# Nanobody designs against a DUF3168 domain-containing protein

Target sequence: MSTARMVYQALVRTKELTQLLAHGKKSIYHGHSPNAGTYPVLVYSVISDVPALSADGTELERRITVRIHILTKDGRCRAIHRAVQNTLLPLGFVRAQTQELVEKDIFVEITDYKTAVEGE

Starting nanobody, numbered sequentially: DVQLVESGGGLVQPGGSLRLSCAASESISDDDIIAWYRQGPGEQRELVAVIMLENFKRYADSVKGRFTISRDNAKNMVYLLMSNLRPEDTAVYYCNRLYESPWGQGTQVTVSS

Predicted starting complex, target first:
């Protein structure tokens, strides 16, 4: 679980990000939607982890996709989105796509970040 | 809190090599991401390389293929091996936990004929 742990540590140490969340680092969740009355919150998950090269090749590489959900009550997620991007891009992630939806008066922005990781 | 102290800087000719050291005052957590940064004259500080305990490594494009970050767990050390140095690598180099402050004094690397 090194990828999920690495993402968590990078996110909680980004003060630009945690200062925008309702309860700082405690508003960053792994894997499941919070049943919280307080927003903004952030959810991260590894949604794809596939080998890219065989073990018989010269290099073993894995392709990883991390999904970020930003949940707000007012739809104001741009600063949070930017802070997440500023956290993950220097670590070799590339932003893939962003989607937006509303569920029960909660605004959700979903962004996927992709990276390749050596299998060592 | 862990303090990180940089050393190993110096004057080197273009094409030369140098190894920087980052010594931790106490054990570095398995959860820590350690980074090398540099700041050239009149420039903003930039991220050069990162390492996590499990050999997760990333490099800035400007140094990829020339610099190698590594870690010695037994000695609580992180190293930056710099090869094929260029004048534009001249900077004060800092190590720190990723995205943390404050910064140490750094170690000066000067690449000059």
């Amino acid at each position: 679980m090194s990828t999920a742990r690495m993402v968590y540590q990078a996110l909680v140490r980004t003060k630009e990000l945690t200062q925008l969340l309702a309860h700082g680092k405690k508003s960053i969740y792994h894997g499941h939607s919070p049943n919280a009355g307080t927003y903004p919150v952030l959810v991260y998950s590894v949604i794809s982890d596939v080998p890219a090269l065989s073990a018989d090749g010269t290099e073993l590489e894995r392709r990883i996709t991390v999904r970020i959900h930003i949940l707000t009550k007012d739809g104001r997620c741009r600063a949070i989105h930017r802070a997440v991007q500023n956290t993950l891009l220097p670590l070799g992630f590339v932003r893939a796509q962003t989607q937006e939806l509303v569920e029960k008066d909660i605004f959700v922005e979903i962004t996927d970040y992709k990276t390749a990781v050596e299998g060592e | 809190d862990v303090q990180l102290v940089e050393s190993g800087g110096g004057l080197v000719q273009p094409g030369g090599s140098l190894r920087l050291s980052c010594a931790a005052s106490e054990s570095i957590s398995d959860d820590d991401i350690i980074a090398w940064y540099r700041q050239g004259p009149g420039e903003q500080r930039e991220l050069v390389a990162v390492i996590m305990l499990e050999n997760f490594k990333r490099y800035a494009d400007s140094v990829k293929g020339r610099f190698t970050i590594s870690r010695d767990n037994a000695k609580n050390m992180v190293y930056l091996l710099m090869s094929n140095l260029r004048p534009e690598d001249t900077a004060v180099y800092y190590c720190n936990r990723l995205y943390e402050s404050p910064w140490g004094q750094g170690t000066q690397v000067t690449v000059s004929s």

All structures and binding effects described here are inferred by computation rather than observed in experiments.

## Design 1

Problem: Rate D to P at position 32 (CDR1) and E to Q at position 54 (CDR2) as modifications to the binder's binding.

Solution: Very harmful, most likely. The parent, meaning the best design so far, stays in place until a design beats it. Its D32 forms a salt bridge with target R13, while E54 makes no stable contact. The variant cannot be placed reliably on the target. Proline removes a charge and restricts the backbone, and either could matter.

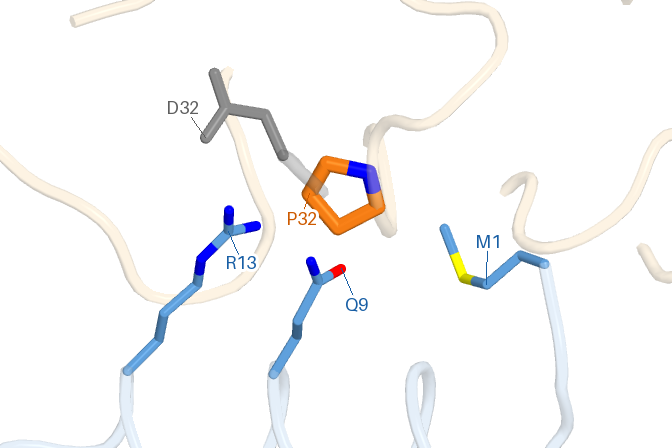
D to P at position 32 near target Q9 and R13, with the old side chain gray, the new orange and target residues blue. Each close-up shows one of several predicted models, with close polar atoms joined by dashes; the description keeps to bonds found in a majority of the models.

## Design 2

Problem: If we make D to W at position 30 (CDR1) and N to H at position 55 (CDR2), do we lose affinity?

Solution: Yes, predicted affinity falls. Binder D30 only grazes target R5, and N55 has no lasting partner. The variant's placement is uncertain, and such sparse contacts do not explain the loss.

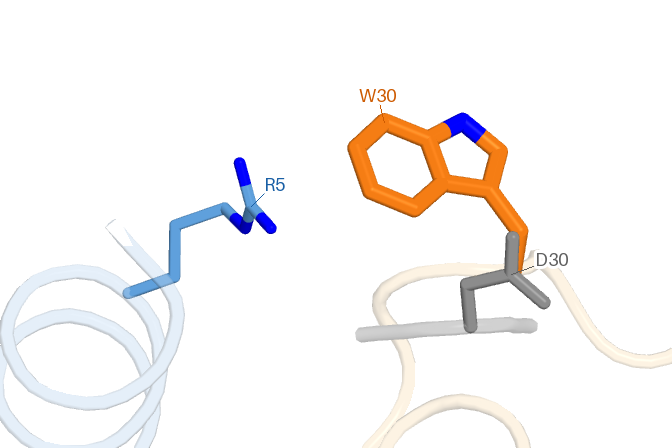
D to W at position 30 near target R5.

## Design 3

Problem: How would R to Y at position 58 (CDR2) and Y to V at position 99 (CDR3) change the binder's engagement with the target?

Solution: They greatly weaken predicted engagement. Binder R58 hydrogen-bonds to target T115 and the backbone of L91 and A116, while Y99 bonds to the backbone of target N86 and T87. No dependable binding geometry emerges, perhaps because both anchors are disturbed.

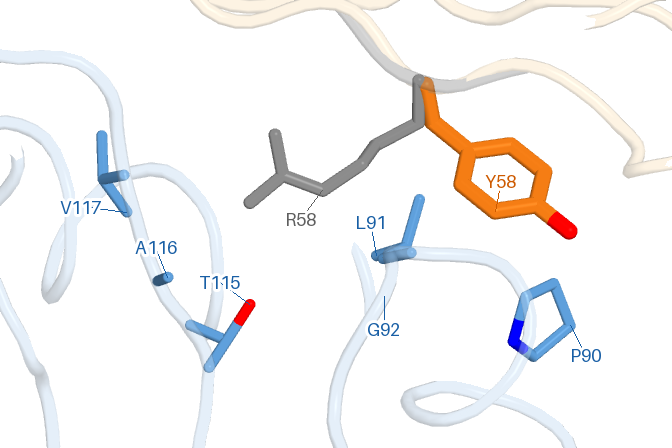
R to Y at position 58, overlaid on the parent's pose, near target L91, T115 and A116.

## Design 4

Problem: Rate N to H at position 55 and R to L at position 58, both in CDR2.

Solution: Harmful, most likely. Binder N55 has no contact to lose, but leucine's side chain cannot replace the hydrogen bonds of R58. That may be why the model cannot settle on a pose.

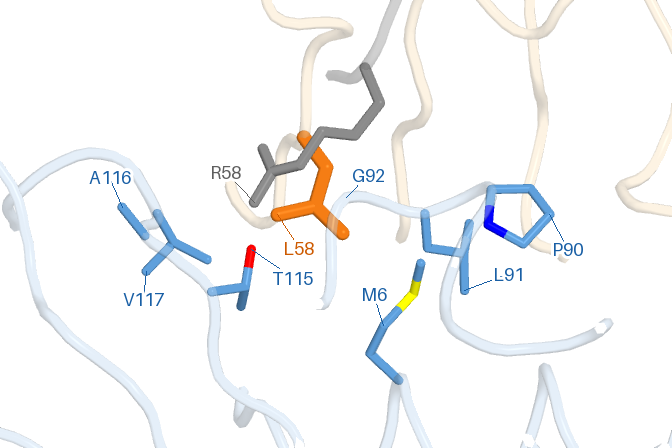
R to L at position 58 near target L91, T115 and A116.

## Design 5

Problem: If we make E to K at position 54 and R to Y at position 58, both in CDR2, do we lose affinity?

Solution: Yes, predicted affinity falls sharply, and the pose is unresolved. Binder E54 has no regular partner, so suspicion rests on the rigid tyrosine, which may bond poorly to the target backbone near L91. The charge reversal could also contribute.

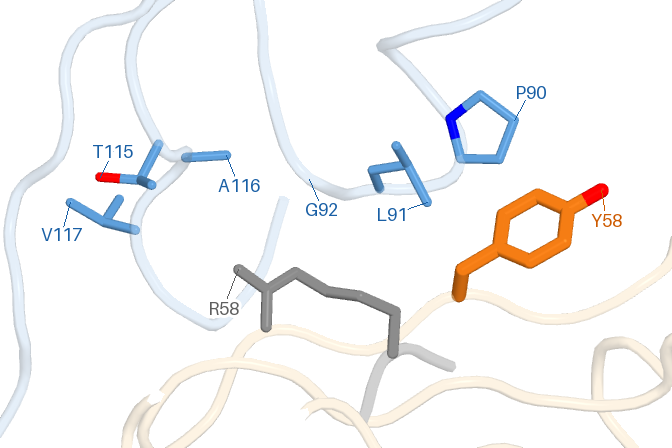
R to Y at position 58 near target P90, L91 and T115.

## Design 6

Problem: How would N to R at position 55 and F to H at position 56, both in CDR2, change engagement?

Solution: They weaken it severely in the model, leaving no trustworthy pose. Binder N55 makes no consistent contact, but F56 rests against target M6 and V117. The smaller, more polar histidine probably suits these hydrophobic neighbors less well.

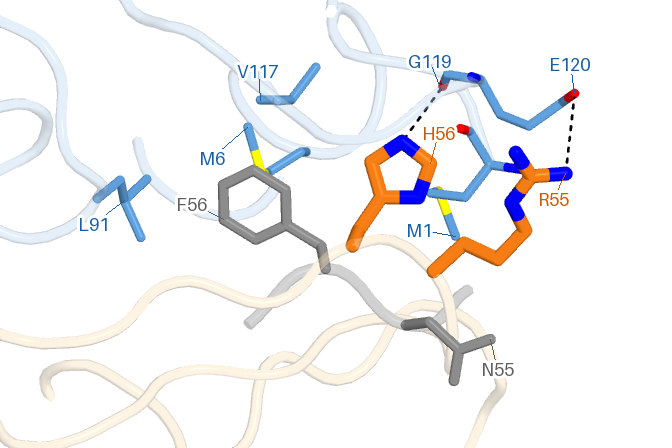
N to R at position 55 and F to H at position 56 near target M6 and V117.

## Design 7

Problem: Rate I to V at position 33 (CDR1) and R to V at position 97 (CDR3).

Solution: Very harmful, most likely. Binder I33 brushes target M6, A10 and R13, and R97 lies close to the similarly charged R13. Removing that repulsion might seem helpful, yet the variant has no reliable placement. The contacts leave this unexplained.

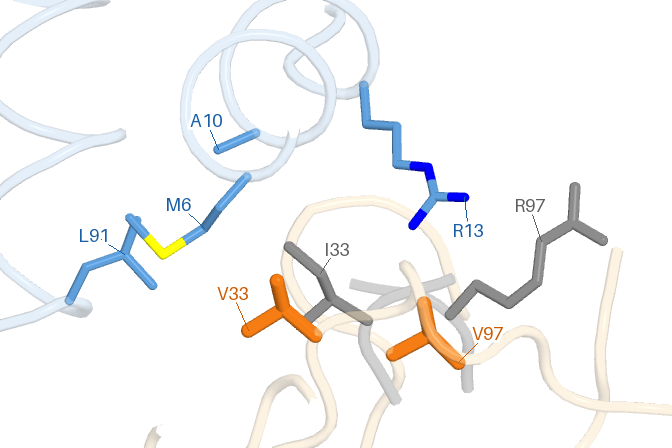
I to V at position 33 and R to V at position 97 near target M6, A10 and R13.

## Design 8

Problem: If we make I to L at position 34 (CDR1) and R to N at position 58 (CDR2), do we lose affinity?

Solution: No, we are predicted to gain it, and this design becomes the parent. Binder position 34 has no stable contact either way. N58 trades the arginine's bonds for one to the backbone of target P90, and touches L91 and G92. The pose shifts, bringing binder M52, L53 and F56 against target L91, M6 and I64, respectively. A short polar side chain may permit a closer fit, though the leucine could also contribute.

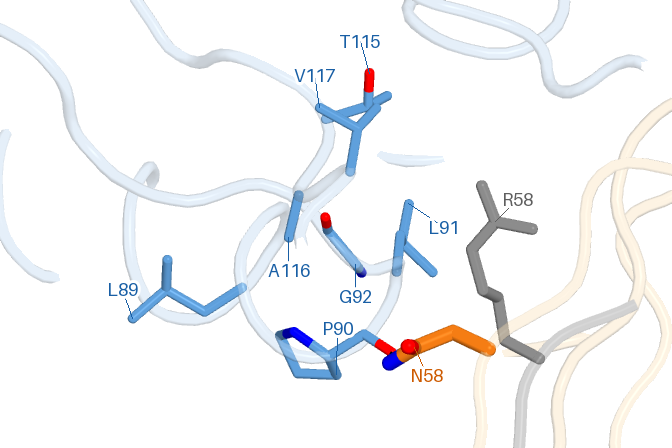
R to N at position 58 near target P90, L91 and G92.

## Design 9

Problem: How would D to Y at position 31 (CDR1) and N to H at position 58 (CDR2) change engagement?

Solution: Predicted engagement is much weaker, with no clear pose. Binder D31 forms a salt bridge with target R5, and N58 bonds to the target backbone at P90. Rings may be too bulky at either site.

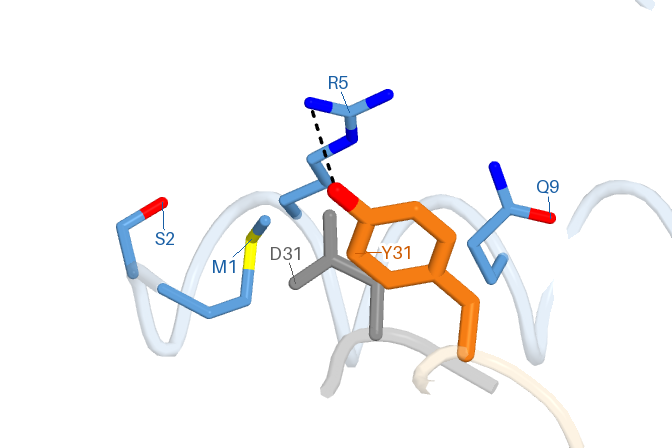
D to Y at position 31 near target R5 and Q9.

## Design 10

Problem: Rate D to Q at position 31 (CDR1) and Y to A at position 99 (CDR3).

Solution: Strongly harmful, most likely, and the binder's placement becomes doubtful. Glutamine is longer than D31 and lacks its charge for target R5. Alanine removes the ring that lies against target R13 and T87, plausibly a serious loss of contact surface.

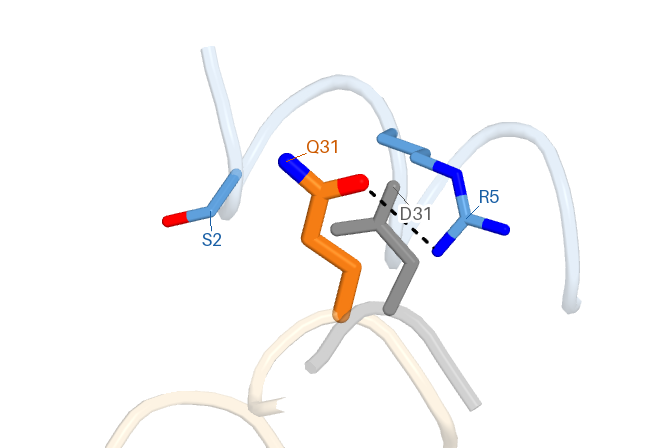
D to Q at position 31 near target S2 and R5.

## Design 11

Problem: If we make L to F at position 53 (CDR2) and R to S at position 97 (CDR3), do we lose affinity?

Solution: Yes, a large loss is predicted, with no convincing pose. Binder L53 fits against target S2, T3 and M6, where phenylalanine may be crowded. Removing the binder's positive charge beside target R13 again brings no evident benefit.

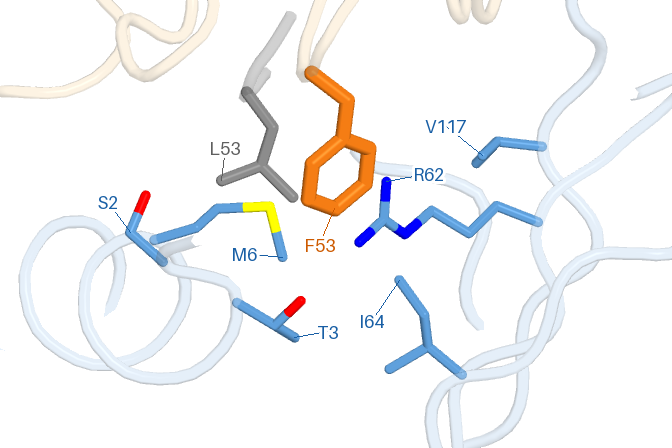
L to F at position 53 near target S2, T3 and M6.

## Design 12

Problem: How would I to L at position 33 (CDR1) and Y to D at position 99 (CDR3) change engagement?

Solution: They greatly weaken modelled engagement, and the pose is uncertain. Binder I33 touches target M6 and A10, a fit that leucine's different branching could disturb. Aspartate might attract target R13, but cannot cover R13 and T87 as tyrosine does.

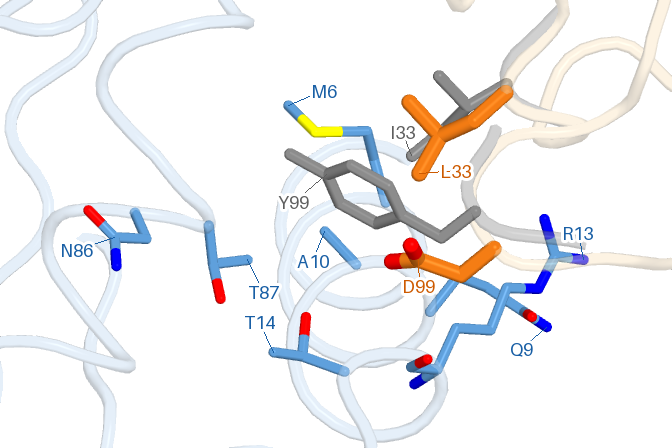
I to L at position 33 and Y to D at position 99, overlaid on the parent's pose, near target A10, R13 and T87.

## Design 13

Problem: Rate Y to S at position 99 and E to D at position 100, both in CDR3.

Solution: Very harmful, most likely, with no well-defined pose. Binder E100 forms a salt bridge with target R13, and aspartate retains the necessary charge. Serine, too small to replace the ring against target R13 and T87, is the likelier cause.

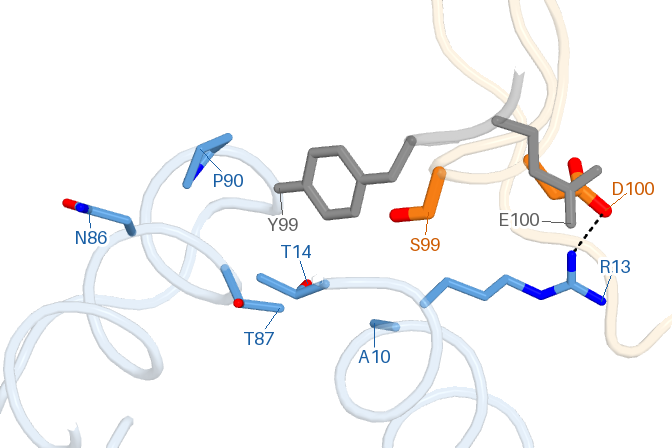
Y to S at position 99 and E to D at position 100 near target R13 and T87.

## Design 14

Problem: If we make D to N at position 31 and D to G at position 32, both in CDR1, do we lose affinity?

Solution: No, predicted affinity is roughly kept, and the parent stays. Binder position 31 exchanges its salt bridge to target R5 for a backbone hydrogen bond with Q9. D32 has no stable contact in this parent, and glycine only skims target M1. New contacts, from binder L53 to target M1 and binder N55 to target E59, may compensate for the lost bridge.

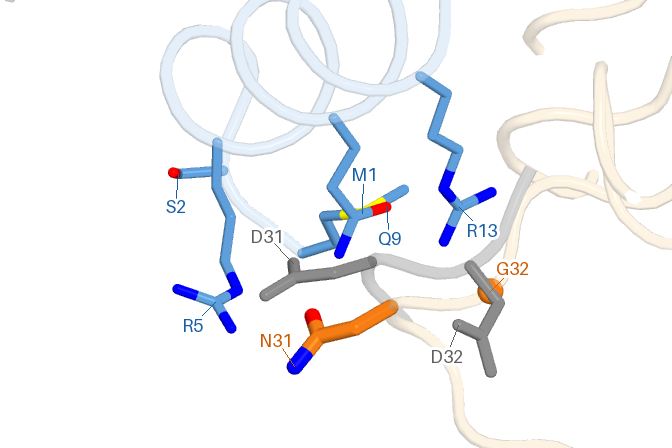
D to N at position 31 and D to G at position 32 near target M1, R5 and Q9.

## Design 15

Problem: How would L to T at position 98 and E to D at position 100, both in CDR3, change engagement?

Solution: They weaken predicted engagement. Binder D100 preserves the salt bridge to target R13, but the smaller, polar T98 loses leucine's contact with target L91. That loss may be responsible, although contacts elsewhere also change: binder I33 reaches target L91, while F56 leaves target F93.

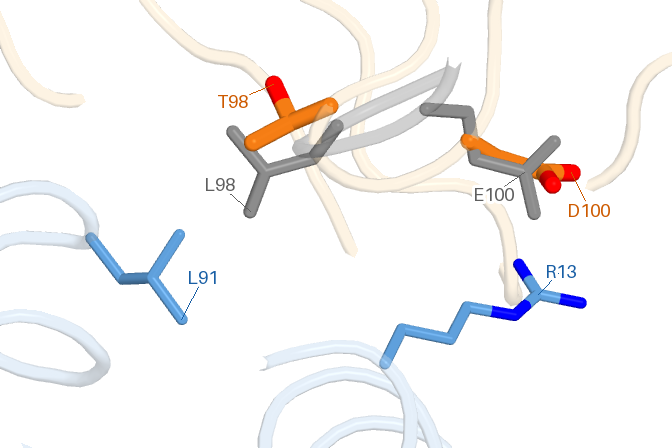
L to T at position 98 and E to D at position 100 near target R13 and L91.

## Design 16

Problem: Rate M to L at position 52 and L to Q at position 53, both in CDR2.

Solution: Harmful, most likely. Binder L52 keeps target M6 but loses L91. The polar Q53 gives up leucine's fit against target S2, T3 and M6 for glancing contacts with M1 and R62. Binder I33 also loses target M6, so poorer coverage of this helix is a plausible cause.

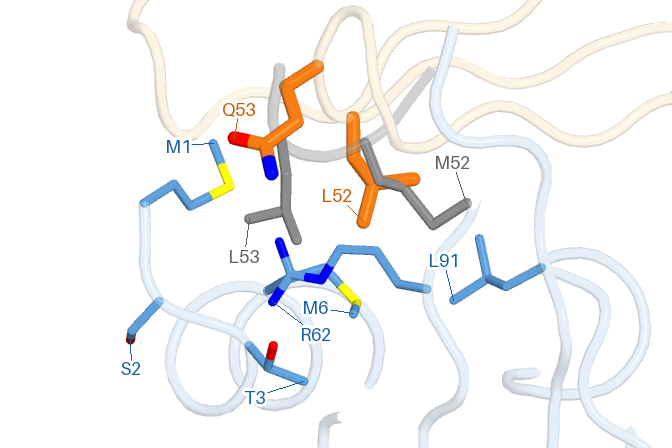
M to L at position 52 and L to Q at position 53 near target S2, M6 and L91.

## Design 17

Problem: If we make M to A at position 52 (CDR2) and E to D at position 100 (CDR3), do we lose affinity?

Solution: No, predicted affinity rises, making this the new parent. Binder A52 still touches target M6 but no longer L91, and D100 keeps the salt bridge to target R13. Binder F56 replaces V50 against target L91, and framework L47 meets target P90. Alanine may give its neighbors room to settle, but neither substitution is tested alone.

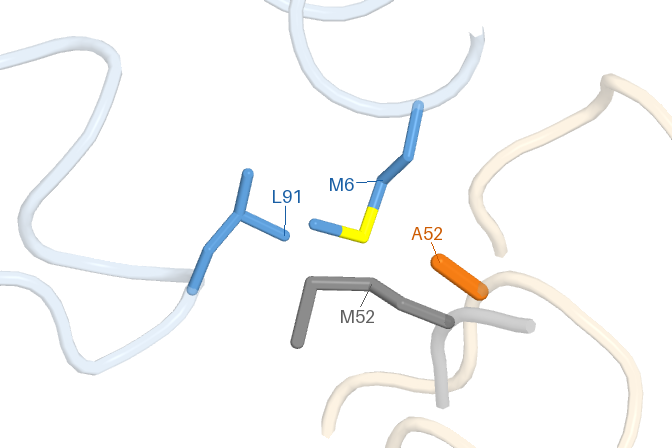
M to A at position 52 near target M6 and L91.

## Design 18

Problem: How would E to D at position 54 and F to W at position 56, both in CDR2, change engagement?

Solution: They strengthen predicted engagement, and both carry forward in a new parent. Binder D54 hydrogen-bonds to target S2, where glutamate had no stable contact. W56 retains target M6, I64 and T115, adds F93, and hydrogen-bonds to the L91 backbone. Tryptophan offers a broader ring and an NH donor that phenylalanine lacks, though either substitution could account for the gain.

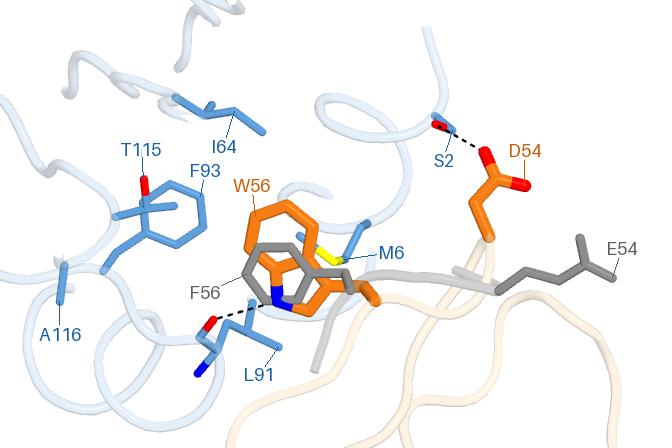
E to D at position 54 and F to W at position 56 near target S2, M6, L91 and F93.

## Design 19

Problem: Rate N to L at position 58 (CDR2) and Y to M at position 99 (CDR3).

Solution: Very harmful, most likely. Binder L58 touches target G92 and T115 but loses the bond to the P90 backbone. M99 still meets target R13 and T87 but loses A10 and the bond to the T87 backbone. New hydrogen bonds, from binder Y37 to target P90 and binder W56 to target T3, apparently cannot compensate.

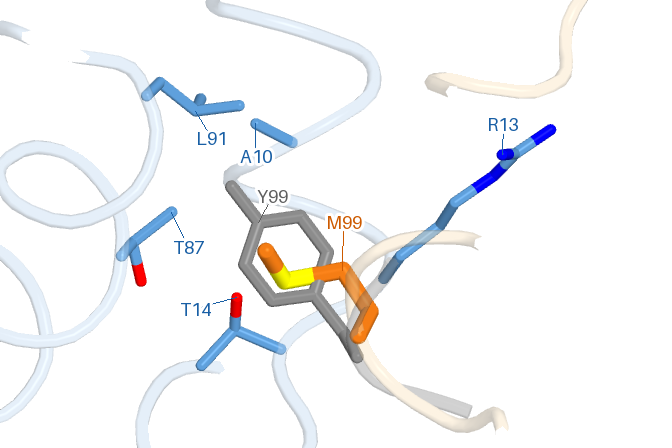
Y to M at position 99 near target A10, R13 and T87.

## What this target wants from a binder

Design 18 is the best overall, with a confidently modelled interface and far better predicted binding than the start. It carries the substituted residues L34, A52, D54, W56, N58 and D100.

Final sequence: DVQLVESGGGLVQPGGSLRLSCAASESISDDDILAWYRQGPGEQRELVAVIALDNWKNYADSVKGRFTISRDNAKNMVYLLMSNLRPEDTAVYYCNRLYDSPWGQGTQVTVSS

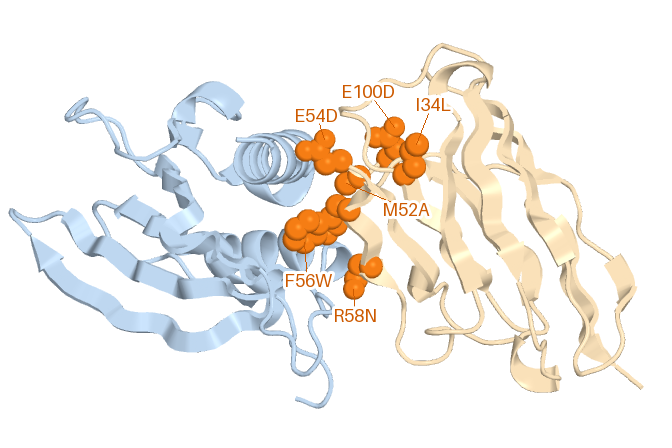
The final complex, with the target pale blue, the binder pale orange and substituted side chains as orange spheres.

Substitutions come in pairs, so individual preferences are inferences. The predictions favor a large aromatic at binder position 56, covering target M6, I64 and F93, with a small neighbor at 52. They also favor side chains that hydrogen-bond to the target backbone: W56 to L91, N58 to P90 and Y99 to T87.

Aliphatic binder residues I33, L47, V50 and L98 cover target A10, P90 and L91, while L53 and D54 meet target S2. Acidic D31 and D32 pair with target R5 and R13 in the final model, although their charges appear dispensable in design 14.

The predictions disfavor replacing binder Y99, placing leucine or a ring at 58, lengthening the side chain at 31, or putting more polar residues at 53, 56 or 98. They also give no support for removing binder R97, despite the like charge of target R13 nearby.